The target is the glycine cleavage system H protein from Ceratobasidiaceae: MFRSLYSSVRVASPLLRTHVSPRSALFARTIVTKRYTKEHEWISYDSETKLGTISITDYAQRQLGDVVFVELHPKGTKVEAGDSIGAVESVKAASDIYAPVTGTIKELNSTLEGKPSLLNSSPETDGWLCKIELSDPSQIEGLLKEDEYTKFCENETSS

The starting design is a 72-residue minibinder: SLPERLVRAFREVVDRYRLSREAVYALAIATRKAVKAEVEKEYPDPKANYKRAKPYRREIRRIVREYLEANQ

Co-folded model of the target and the binder:
Amino acid sequence: MFRSLYSSVRVASPLLRTHVSPRSALFARTIVTKRYTKEHEWISYDSETKLGTISITDYAQRQLGDVVFVELHPKGTKVEAGDSIGAVESVKAASDIYAPVTGTIKELNSTLEGKPSLLNSSPETDGWLCKIELSDPSQIEGLLKEDEYTKFCENETSS
Amino acid sequence: SLPERLVRAFREVVDRYRLSREAVYALAIATRKAVKAEVEKEYPDPKANYKRAKPYRREIRRIVREYLEANQ
């Protein structure tokens, strides 16, 4: 009679609900950093995966109005910080989207092809545009924090 | 050029038929994709073809805007 190898199969929870807690270290470190650009993009950087999730800000979608079209460079495109990566267009205006960081586009939000208005209703959540794998994570520290971005927007409207 | 003809065909369809707002948006998206596919044949680099297609995207947006304004 032979003996089989025992292996532990770790069952991953199918869905974990995030919550804000004073004890966030109970499950995992908080490693997500949210930053902004003067071109009205946000990036949410996950330091474990080195993936930055990118879209336009709520301020930007309000300035654009109803979004009717989104186009980004394809998955696998290598970009440098400041490169154009696509456009978001409304009936009245268009906004070029610039890479806030250097890296490779790893994922596009396919939901936007059929529902570009998601950028209006959920610009900073479900309305993400793409995910970039950063080649230089130190670039995150050069981007605007939320309060700095808010002040930039106030100054931009007070011309 | 074929990109110019695609945009002209889009204009002709929008002018000829009484399309819903949703149908105009869908046709505009299809036209943008067709223009992109044609530009990519000559300019396979994503950054270059994006830049080369920009005037066509601008004209498509202008056509949509004019249609919606005329049908308000």
């Amino acid at each position: 009679m032979f003996r089989s190898l025992y292996s532990s199969v770790r069952v991953a929870s199918p869905l974990l609900r995030t919550h804000v807690s004073p004890r966030s270290a109970l499950f995992a470190r908080t490693i997500v950093t949210k930053r902004y650009t003067k071109e009205h993009e946000w990036i949410s950087y996950d330091s474990e995966t080195k993936l930055g999730t990118i879209s336009i800000t709520d301020y930007a979608q309000r300035q654009l109005g109803d979004v009717v079209f989104v186009e980004l460079h394809p998955k696998g495109t290598k970009v440098e910080a400041g490169d154009s990566i696509g456009a978001v267009e409304s009936v009245k205006a268009a906004s070029d989207i610039y890479a806030p960081v250097t890296g490779t586009i790893k994922e596009l939000n396919s939901t936007l092809e059929g529902k570009p208005s998601l950028l209006n209703s959920s610009p900073e959540t479900d309305g993400w545009l793409c995910k970039i794998e950063l080649s230089d994570p130190s670039q995150i520290e050069g981007l605007l924090k939320e309060d700095e971005y808010t002040k930039f927007c106030e100054n931009e409207t007070s011309s | 050029s074929l990109p110019e003809r695609l945009v002209r065909a889009f204009r002709e369809v929008v002018d000829r038929y009484r399309l819903s707002r949703e149908a105009v948006y869908a046709l505009a998206i299809a036209t943008r994709k067709a223009v992109k596919a044609e530009v990519e044949k000559e300019y396979p680099d994503p950054k270059a073809n994006y830049k080369r297609a920009k005037p066509y995207r601008r004209e498509i947006r202008r056509i949509v805007r004019e249609y919606l304004e005329a049908n308000q």

The site lies mostly on the target's strands and adjoining loops, where hydrophobic Val68, Phe69 and Val91 sit among acidic Glu71, Asp83, Glu89 and Asp96. The binder meets it with helices 2 and 3. All structures and effects on binding here are computed estimates, plausible but not measured. Each design is compared with the baseline, meaning the best design so far.

## Design 1: Lys47

Methionine in place of Lys47, on helix 3, gives the predicted advantage to the baseline. The lysine forms a salt bridge with target Asp83, which a neutral side chain cannot do. The variant has no reliable modelled placement, so that explanation is tentative.

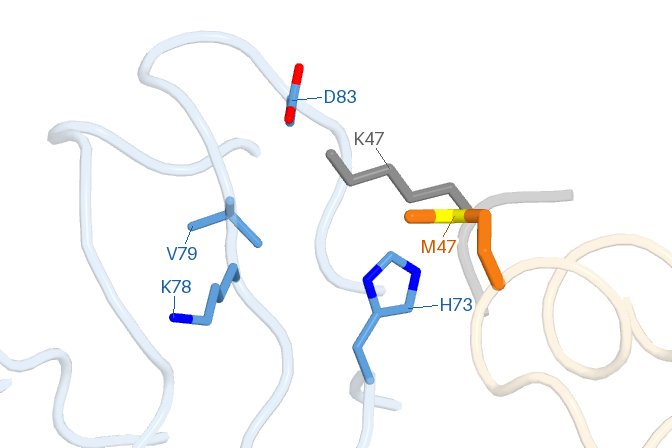
Methionine (orange) in place of Lys47 (gray), with target His73, Lys78, Val79 and Asp83 in blue. Throughout, dashed lines are the polar contacts of just the one model drawn; the text follows the consensus of the predictions, so the two can differ.

## Design 2: Arg32

With tyrosine in place of Arg32, on helix 2, predicted binding improves greatly. Both side chains lie against target Phe69, but tyrosine trades a salt bridge with target Glu89 for a hydrogen bond to target Glu71. A ring may suit Phe69 better, although other contacts shift too, with binder Tyr25 gaining a hydrogen bond to target Asp66. This becomes the baseline.

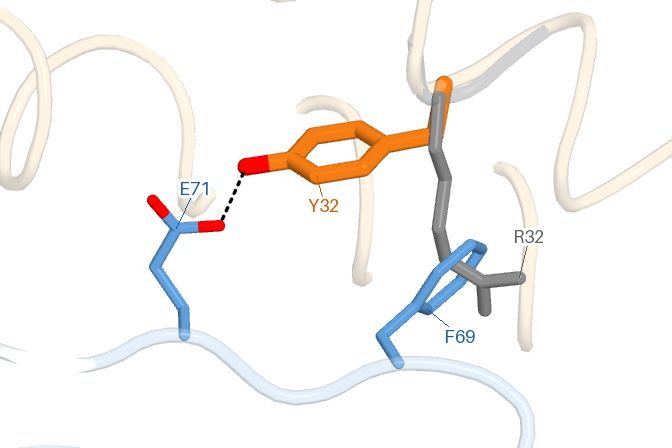
Tyrosine in place of Arg32, overlaid beside target Phe69 and Glu71.

## Design 3: Tyr32 and Arg58

Arginine in place of Tyr32 and histidine in place of Arg58 are predicted to make a much poorer binder. Position 32 returns to target Glu89 and gives up its hydrogen bond to Glu71. On helix 3, position 58 loses its own salt bridge to Glu89 and finds no lasting partner. Either change could contribute.

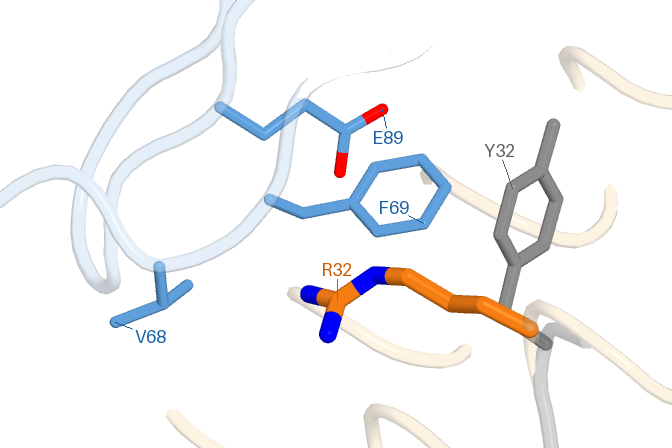
Arginine in place of Tyr32, overlaid beside target Val68, Phe69 and Glu89.

## Design 4: Tyr25 and Ile29

Tryptophan in place of Tyr25 plus phenylalanine in place of Ile29, both on helix 2, leaves the baseline far ahead in predicted binding. Tryptophan keeps target Val68 and Val91 but loses the hydrogen bond to Asp66, while position 29 moves from target Gly114 and Pro116 to Phe69. The added bulk may alter how the helix sits.

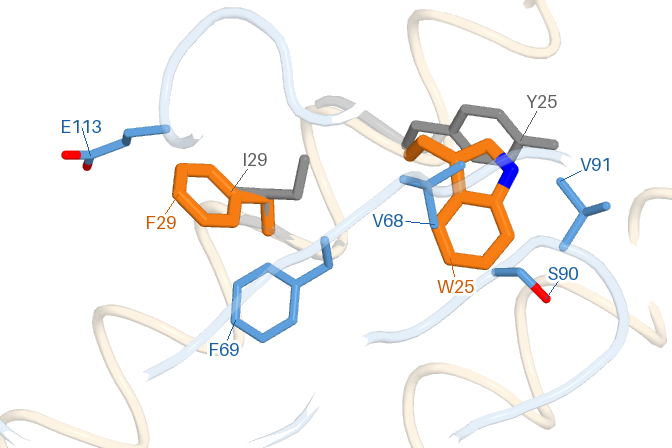
Tryptophan in place of Tyr25 and phenylalanine in place of Ile29, with target Val68, Phe69 and Val91.

## Design 5: Tyr50 and Arg57

With proline in place of Tyr50 and lysine in place of Arg57, predicted binding weakens sharply. Tyrosine covers target Glu71, Leu72, His73 and Gly86, whereas proline holds none of them and may also strain helix 3. Lysine forms salt bridges with target Glu71 and Glu89, so proline is the likelier cause, though the two are not separated.

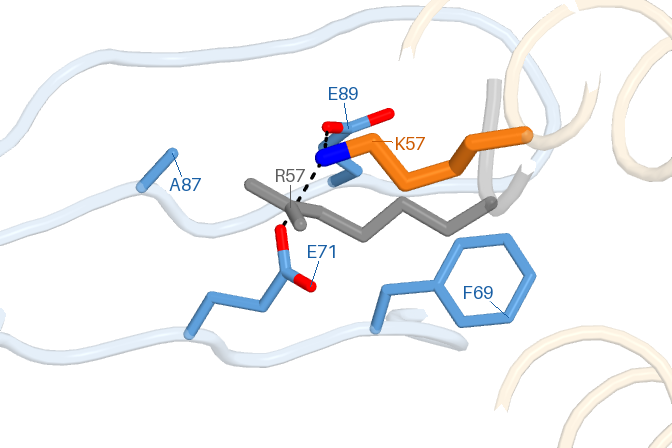
Lysine in place of Arg57, with target Phe69, Glu71 and Glu89.

## Design 6: Tyr32 and Arg61

Phenylalanine in place of Tyr32 and valine in place of Arg61 are expected to give a poorer binder. The ring stays against target Phe69 but lacks the hydroxyl that bonds to Glu71. On helix 3, valine touches target Phe69 and Glu89 but gives up the Glu89 salt bridge and contact with Ser90 and Val91. Both polar losses may matter.

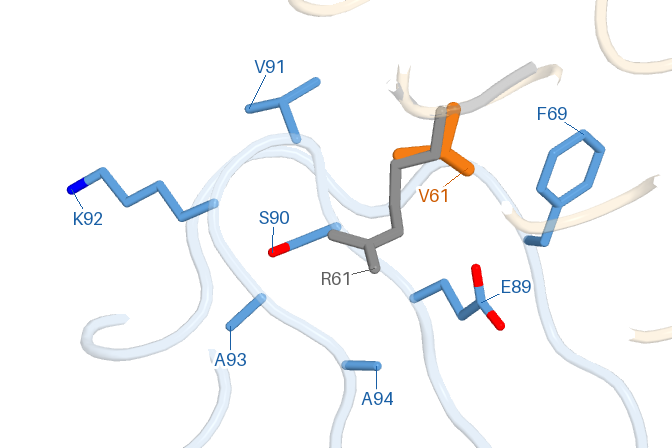
Valine in place of Arg61, with target Phe69 and Glu89 through Ala94.

## Design 7: Tyr50

Alanine in place of Tyr50 hands the predicted advantage to the baseline. Its methyl group cannot reach the target surface around Glu71, His73 and Gly86 that the ring covers. Since alanine is comfortable in a helix, lost packing is the likely cost.

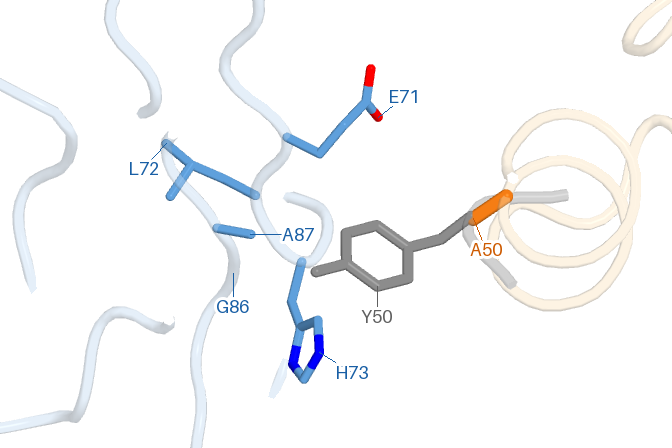
Alanine in place of Tyr50, with target Glu71, Leu72, His73 and Gly86.

## Design 8: Tyr25 and Tyr50

With isoleucine in place of Tyr25 and phenylalanine in place of Tyr50, predicted binding improves. Isoleucine loses the hydrogen bond to target Asp66 but remains a nonpolar partner for Val68 and Val91. Phenylalanine still covers target Glu71, His73 and Gly86, suggesting that the hydroxyl is dispensable. Neither earns the credit alone, and both enter the baseline.

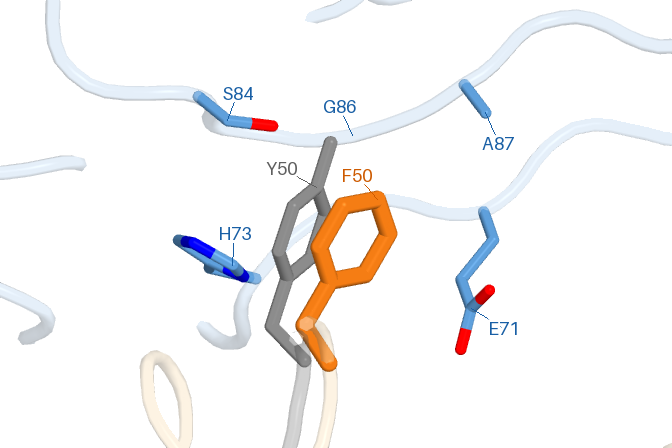
Phenylalanine in place of Tyr50, overlaid beside target Glu71, His73 and Gly86.

## Design 9: Arg57

Histidine in place of Arg57 is predicted to make a far poorer binder. Arginine bridges target Glu71 and Glu89, while the shorter, mostly neutral histidine only rests against Phe69. Binder Tyr32 also loses its hydrogen bond. A long, positive side chain seems to suit the space between these acids.

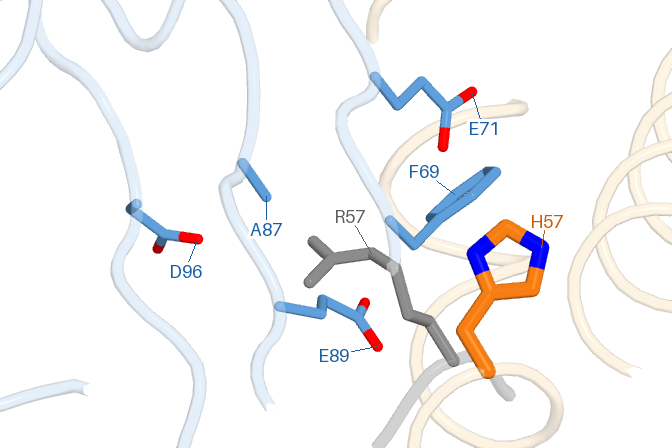
Histidine in place of Arg57, with target Phe69, Glu71 and Glu89.

## Design 10: Phe50

Valine in place of Phe50 gives the baseline a large predicted advantage. Valine retains target Glu71 but loses His73 and Gly86. Being hydrophobic is apparently not enough here without the reach to span that surface.

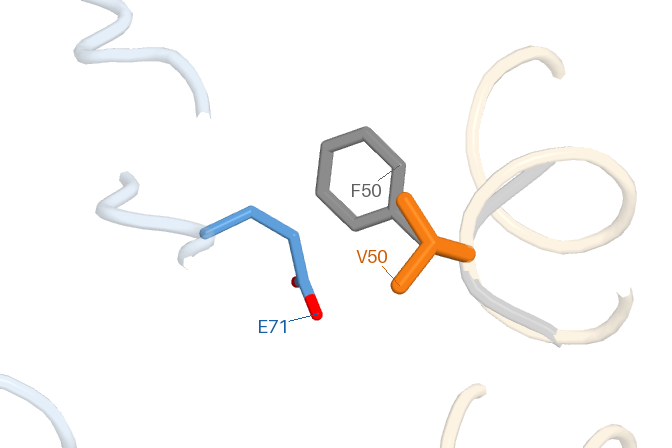
Valine in place of Phe50, overlaid beside target Glu71.

## Design 11: Ile29

With tryptophan in place of Ile29, computed binding weakens. Tryptophan keeps target Phe69, adds Val70, Glu113 and Pro116, and hydrogen bonds to the Glu113 backbone. However, binder Lys47 loses its hold on target Lys78, Val79 and Asp83. Accommodating the large ring may shift the binder at the expense of distant contacts.

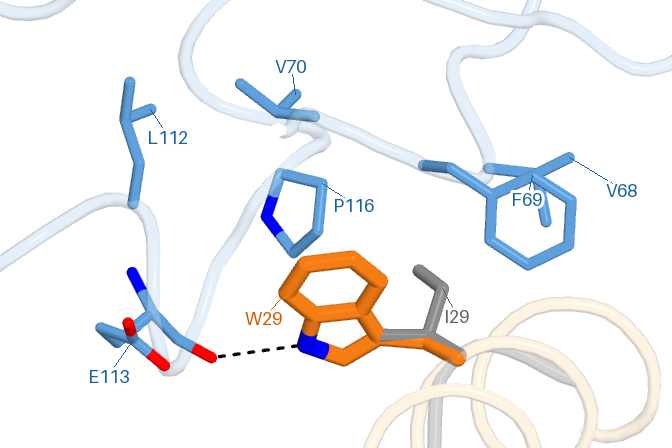
Tryptophan in place of Ile29, overlaid beside target Phe69, Val70, Glu113 and Pro116.

## Design 12: Tyr32 and Arg61

Isoleucine in place of Tyr32 and phenylalanine in place of Arg61 are predicted to make a better binder. Isoleucine keeps target Phe69 without the hydrogen bond to Glu71. Phenylalanine exchanges a salt bridge with target Glu89 for packing against Val68, Phe69 and Glu89. Together they may bury the hydrophobic patch better, and binder Arg21 gains a salt bridge to target Asp66. Both substitutions are carried forward.

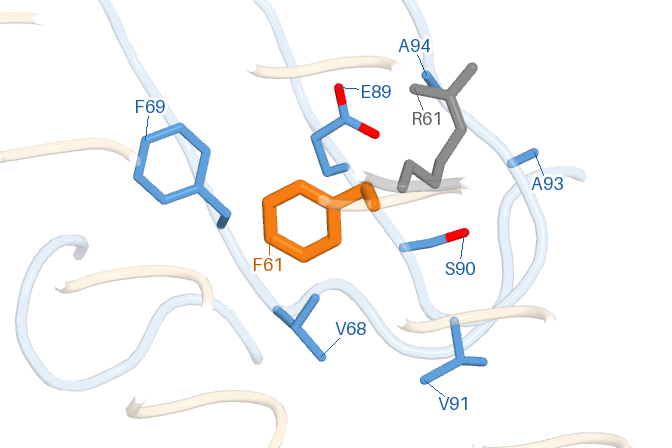
Phenylalanine in place of Arg61, with target Val68, Phe69 and Glu89.

## Design 13: Arg21 and Arg65

Leucine in place of Arg21 plus methionine in place of Arg65 leaves the predicted advantage with the baseline. Leucine, on helix 2, loses the salt bridge to target Asp66. Methionine, on helix 3, still touches target Val91 and Lys92 but loses the salt bridge to Glu89 and the hydrogen bonds to the Ser90 and Ala93 backbone. Charge probably helps at one or both positions.

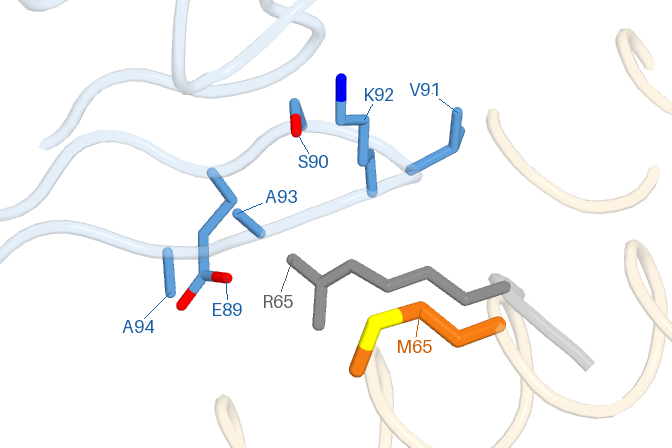
Methionine in place of Arg65, with target Glu89 through Ala94.

## Design 14: Ile25 and Lys36

With arginine in place of Ile25 and methionine in place of Lys36, both on helix 2, predicted binding falls steeply. Arginine keeps target Val68 and adds a hydrogen bond to its backbone, but nearby binder Arg21 loses target Asp66, perhaps through crowding of like charges. Methionine touches target Glu71 without lysine's salt bridge.

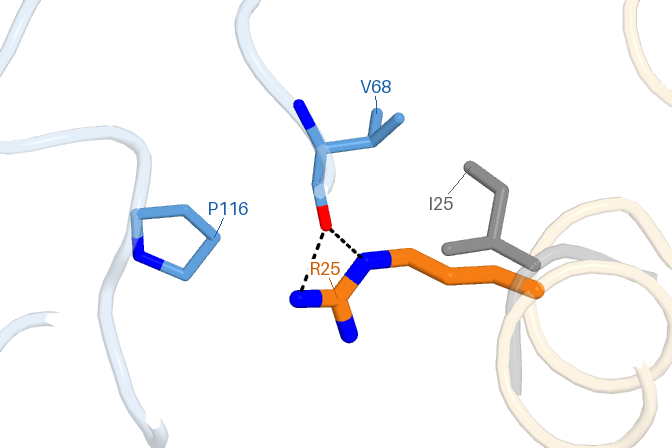
Arginine in place of Ile25, with target Val68 and Pro116.

## Design 15: Phe50 and Phe61

Glutamine in place of Phe50 and aspartate in place of Phe61 are expected to give a much poorer binder. The modelled complex is too uncertain to read new contacts from. Plausibly, removing both rings sacrifices packing around target His73 and Phe69, while aspartate repels target Glu89.

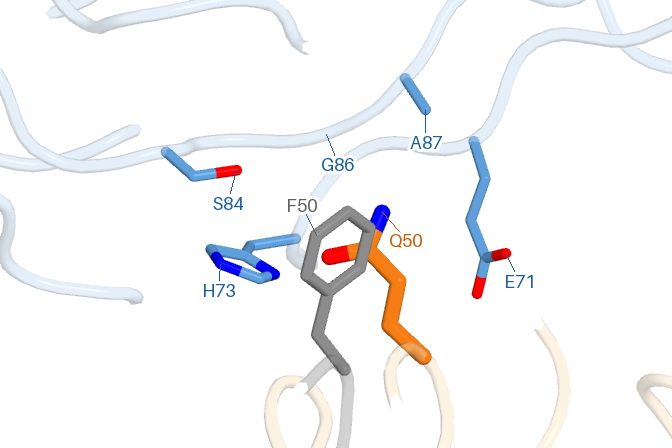
Glutamine in place of Phe50, with target Glu71, His73, Gly86 and Ala87.

## Design 16: Phe61

Isoleucine in place of Phe61 puts the baseline far ahead in the prediction. Isoleucine touches target Glu89 but no longer reaches Val68 or Phe69, and binder Arg21 and Arg65 lose their salt bridges. This single substitution suggests that the ring's size and shape matter.

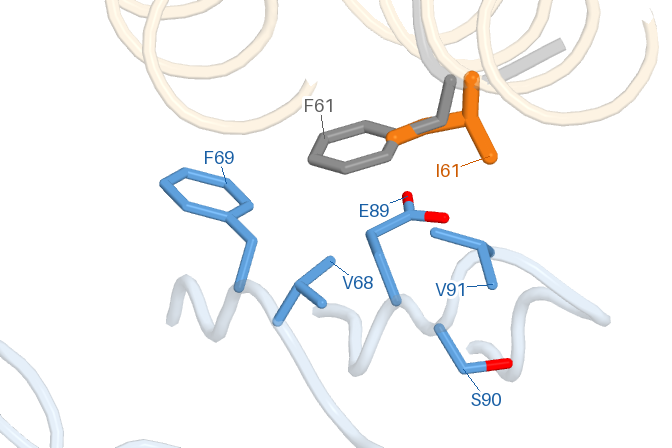
Isoleucine in place of Phe61, with target Val68, Phe69 and Glu89.

## Design 17: Phe61 and Arg65

With valine in place of Phe61 and tyrosine in place of Arg65, modelled binding weakens greatly. Valine likewise falls short of target Val68 and Phe69. Tyrosine lies along target Val91 and Lys92 but reproduces neither arginine's salt bridge nor its backbone hydrogen bonds, so both substitutions may carry a cost.

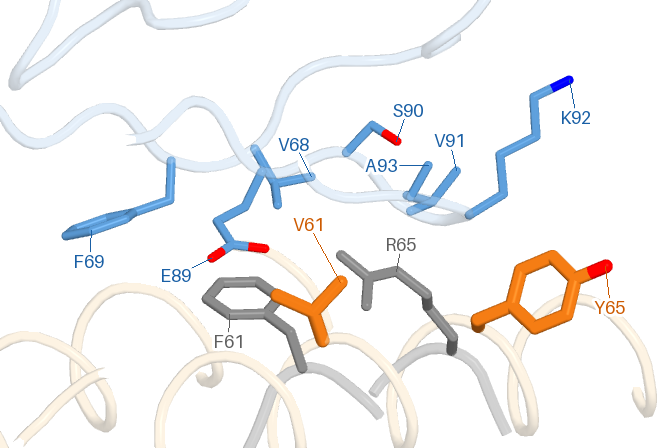
Valine in place of Phe61 and tyrosine in place of Arg65, with target Val68, Phe69 and Glu89 through Ala93.

## Design 18: Lys36 and Phe50

Leucine in place of Lys36 and arginine in place of Phe50 are predicted to leave binding about the same. Leucine loses the salt bridge to target Glu71 and only grazes it. Arginine keeps just target His73 from the ring's contacts but adds a hydrogen bond to the Leu72 backbone. The effects may cancel or both be small, and the baseline stays.

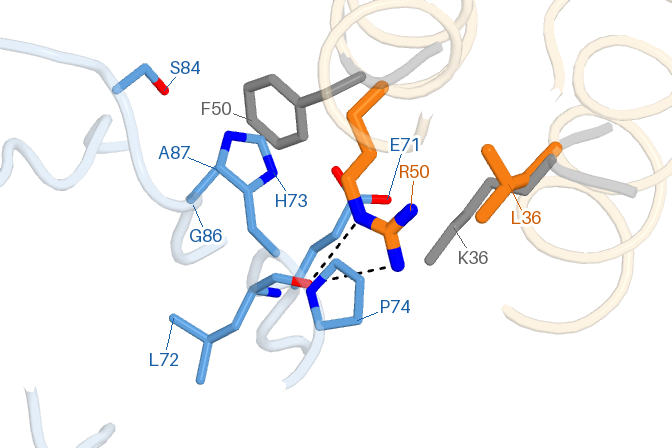
Leucine in place of Lys36 and arginine in place of Phe50, with target Glu71, Leu72 and His73.

## Design 19: Phe61 and Arg65

Asparagine in place of Phe61 plus isoleucine in place of Arg65 gives the baseline a wide predicted lead. Asparagine hydrogen bonds to target Glu89 but lets go of Val68 and Phe69, and isoleucine retains only target Lys92. The new bond apparently cannot repay those losses.

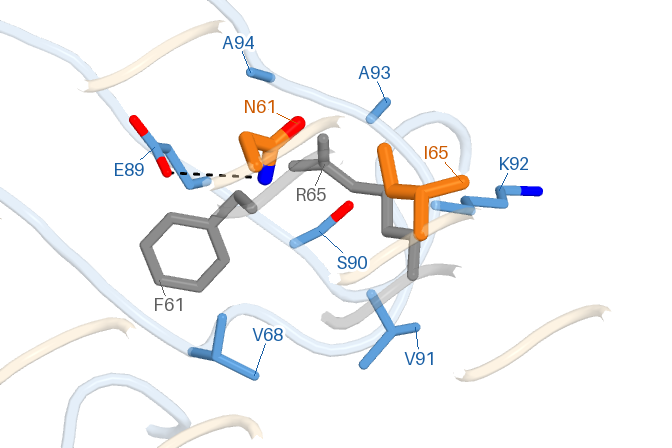
Asparagine in place of Phe61 and isoleucine in place of Arg65, with target Val68 and Glu89 through Ala94.

## What the predictions favor

Design 12 is the best overall, with Ile25, Ile32, Phe50 and Phe61, and is predicted to bind far better than the start through a confidently modelled interface: SLPERLVRAFREVVDRYRLSREAVIALAIATIKAVKAEVEKEYPDPKANFKRAKPYRREIFRIVREYLEANQ

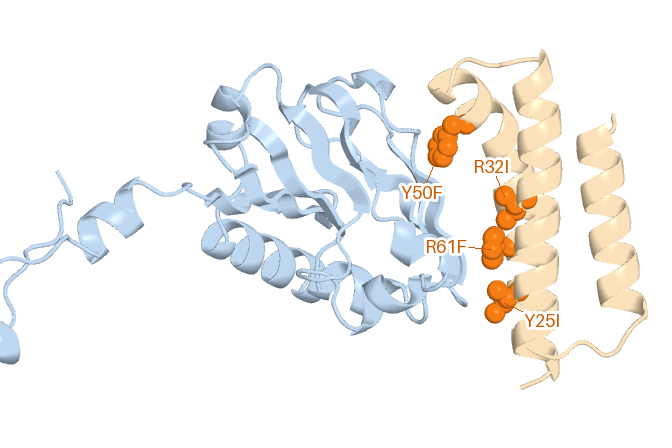
The final complex, with the target pale blue, the binder pale orange and side chains that differ from the start as orange spheres.

The predictions favor a nonpolar center, with binder Ile25, Ile29, Ile32 and Phe61 covering target Val68 and Phe69. Phenylalanine at 61 has direct support from a single substitution, while the isoleucines at 25 and 32 arrive only in pairs of changes. Binder position 50 seems to need enough reach to meet target His73. An aromatic ring supplies it, and arginine may be tolerated.

Around that center, they favor long, positive side chains facing the target's acids. The clearest cases are binder Arg57, between target Glu71 and Glu89, and binder Lys47, at target Asp83. Paired substitutions also support binder Arg21, Lys36 and Arg65, which meet target Asp66, Glu71 and Glu89 respectively.

They argue against short side chains at binder positions 50 and 61, bulky rings at 29, arginine at 32, and removing the charge at 47 or 57. An added hydrogen bond or broader local contact should be weighed against what it displaces elsewhere in the interface.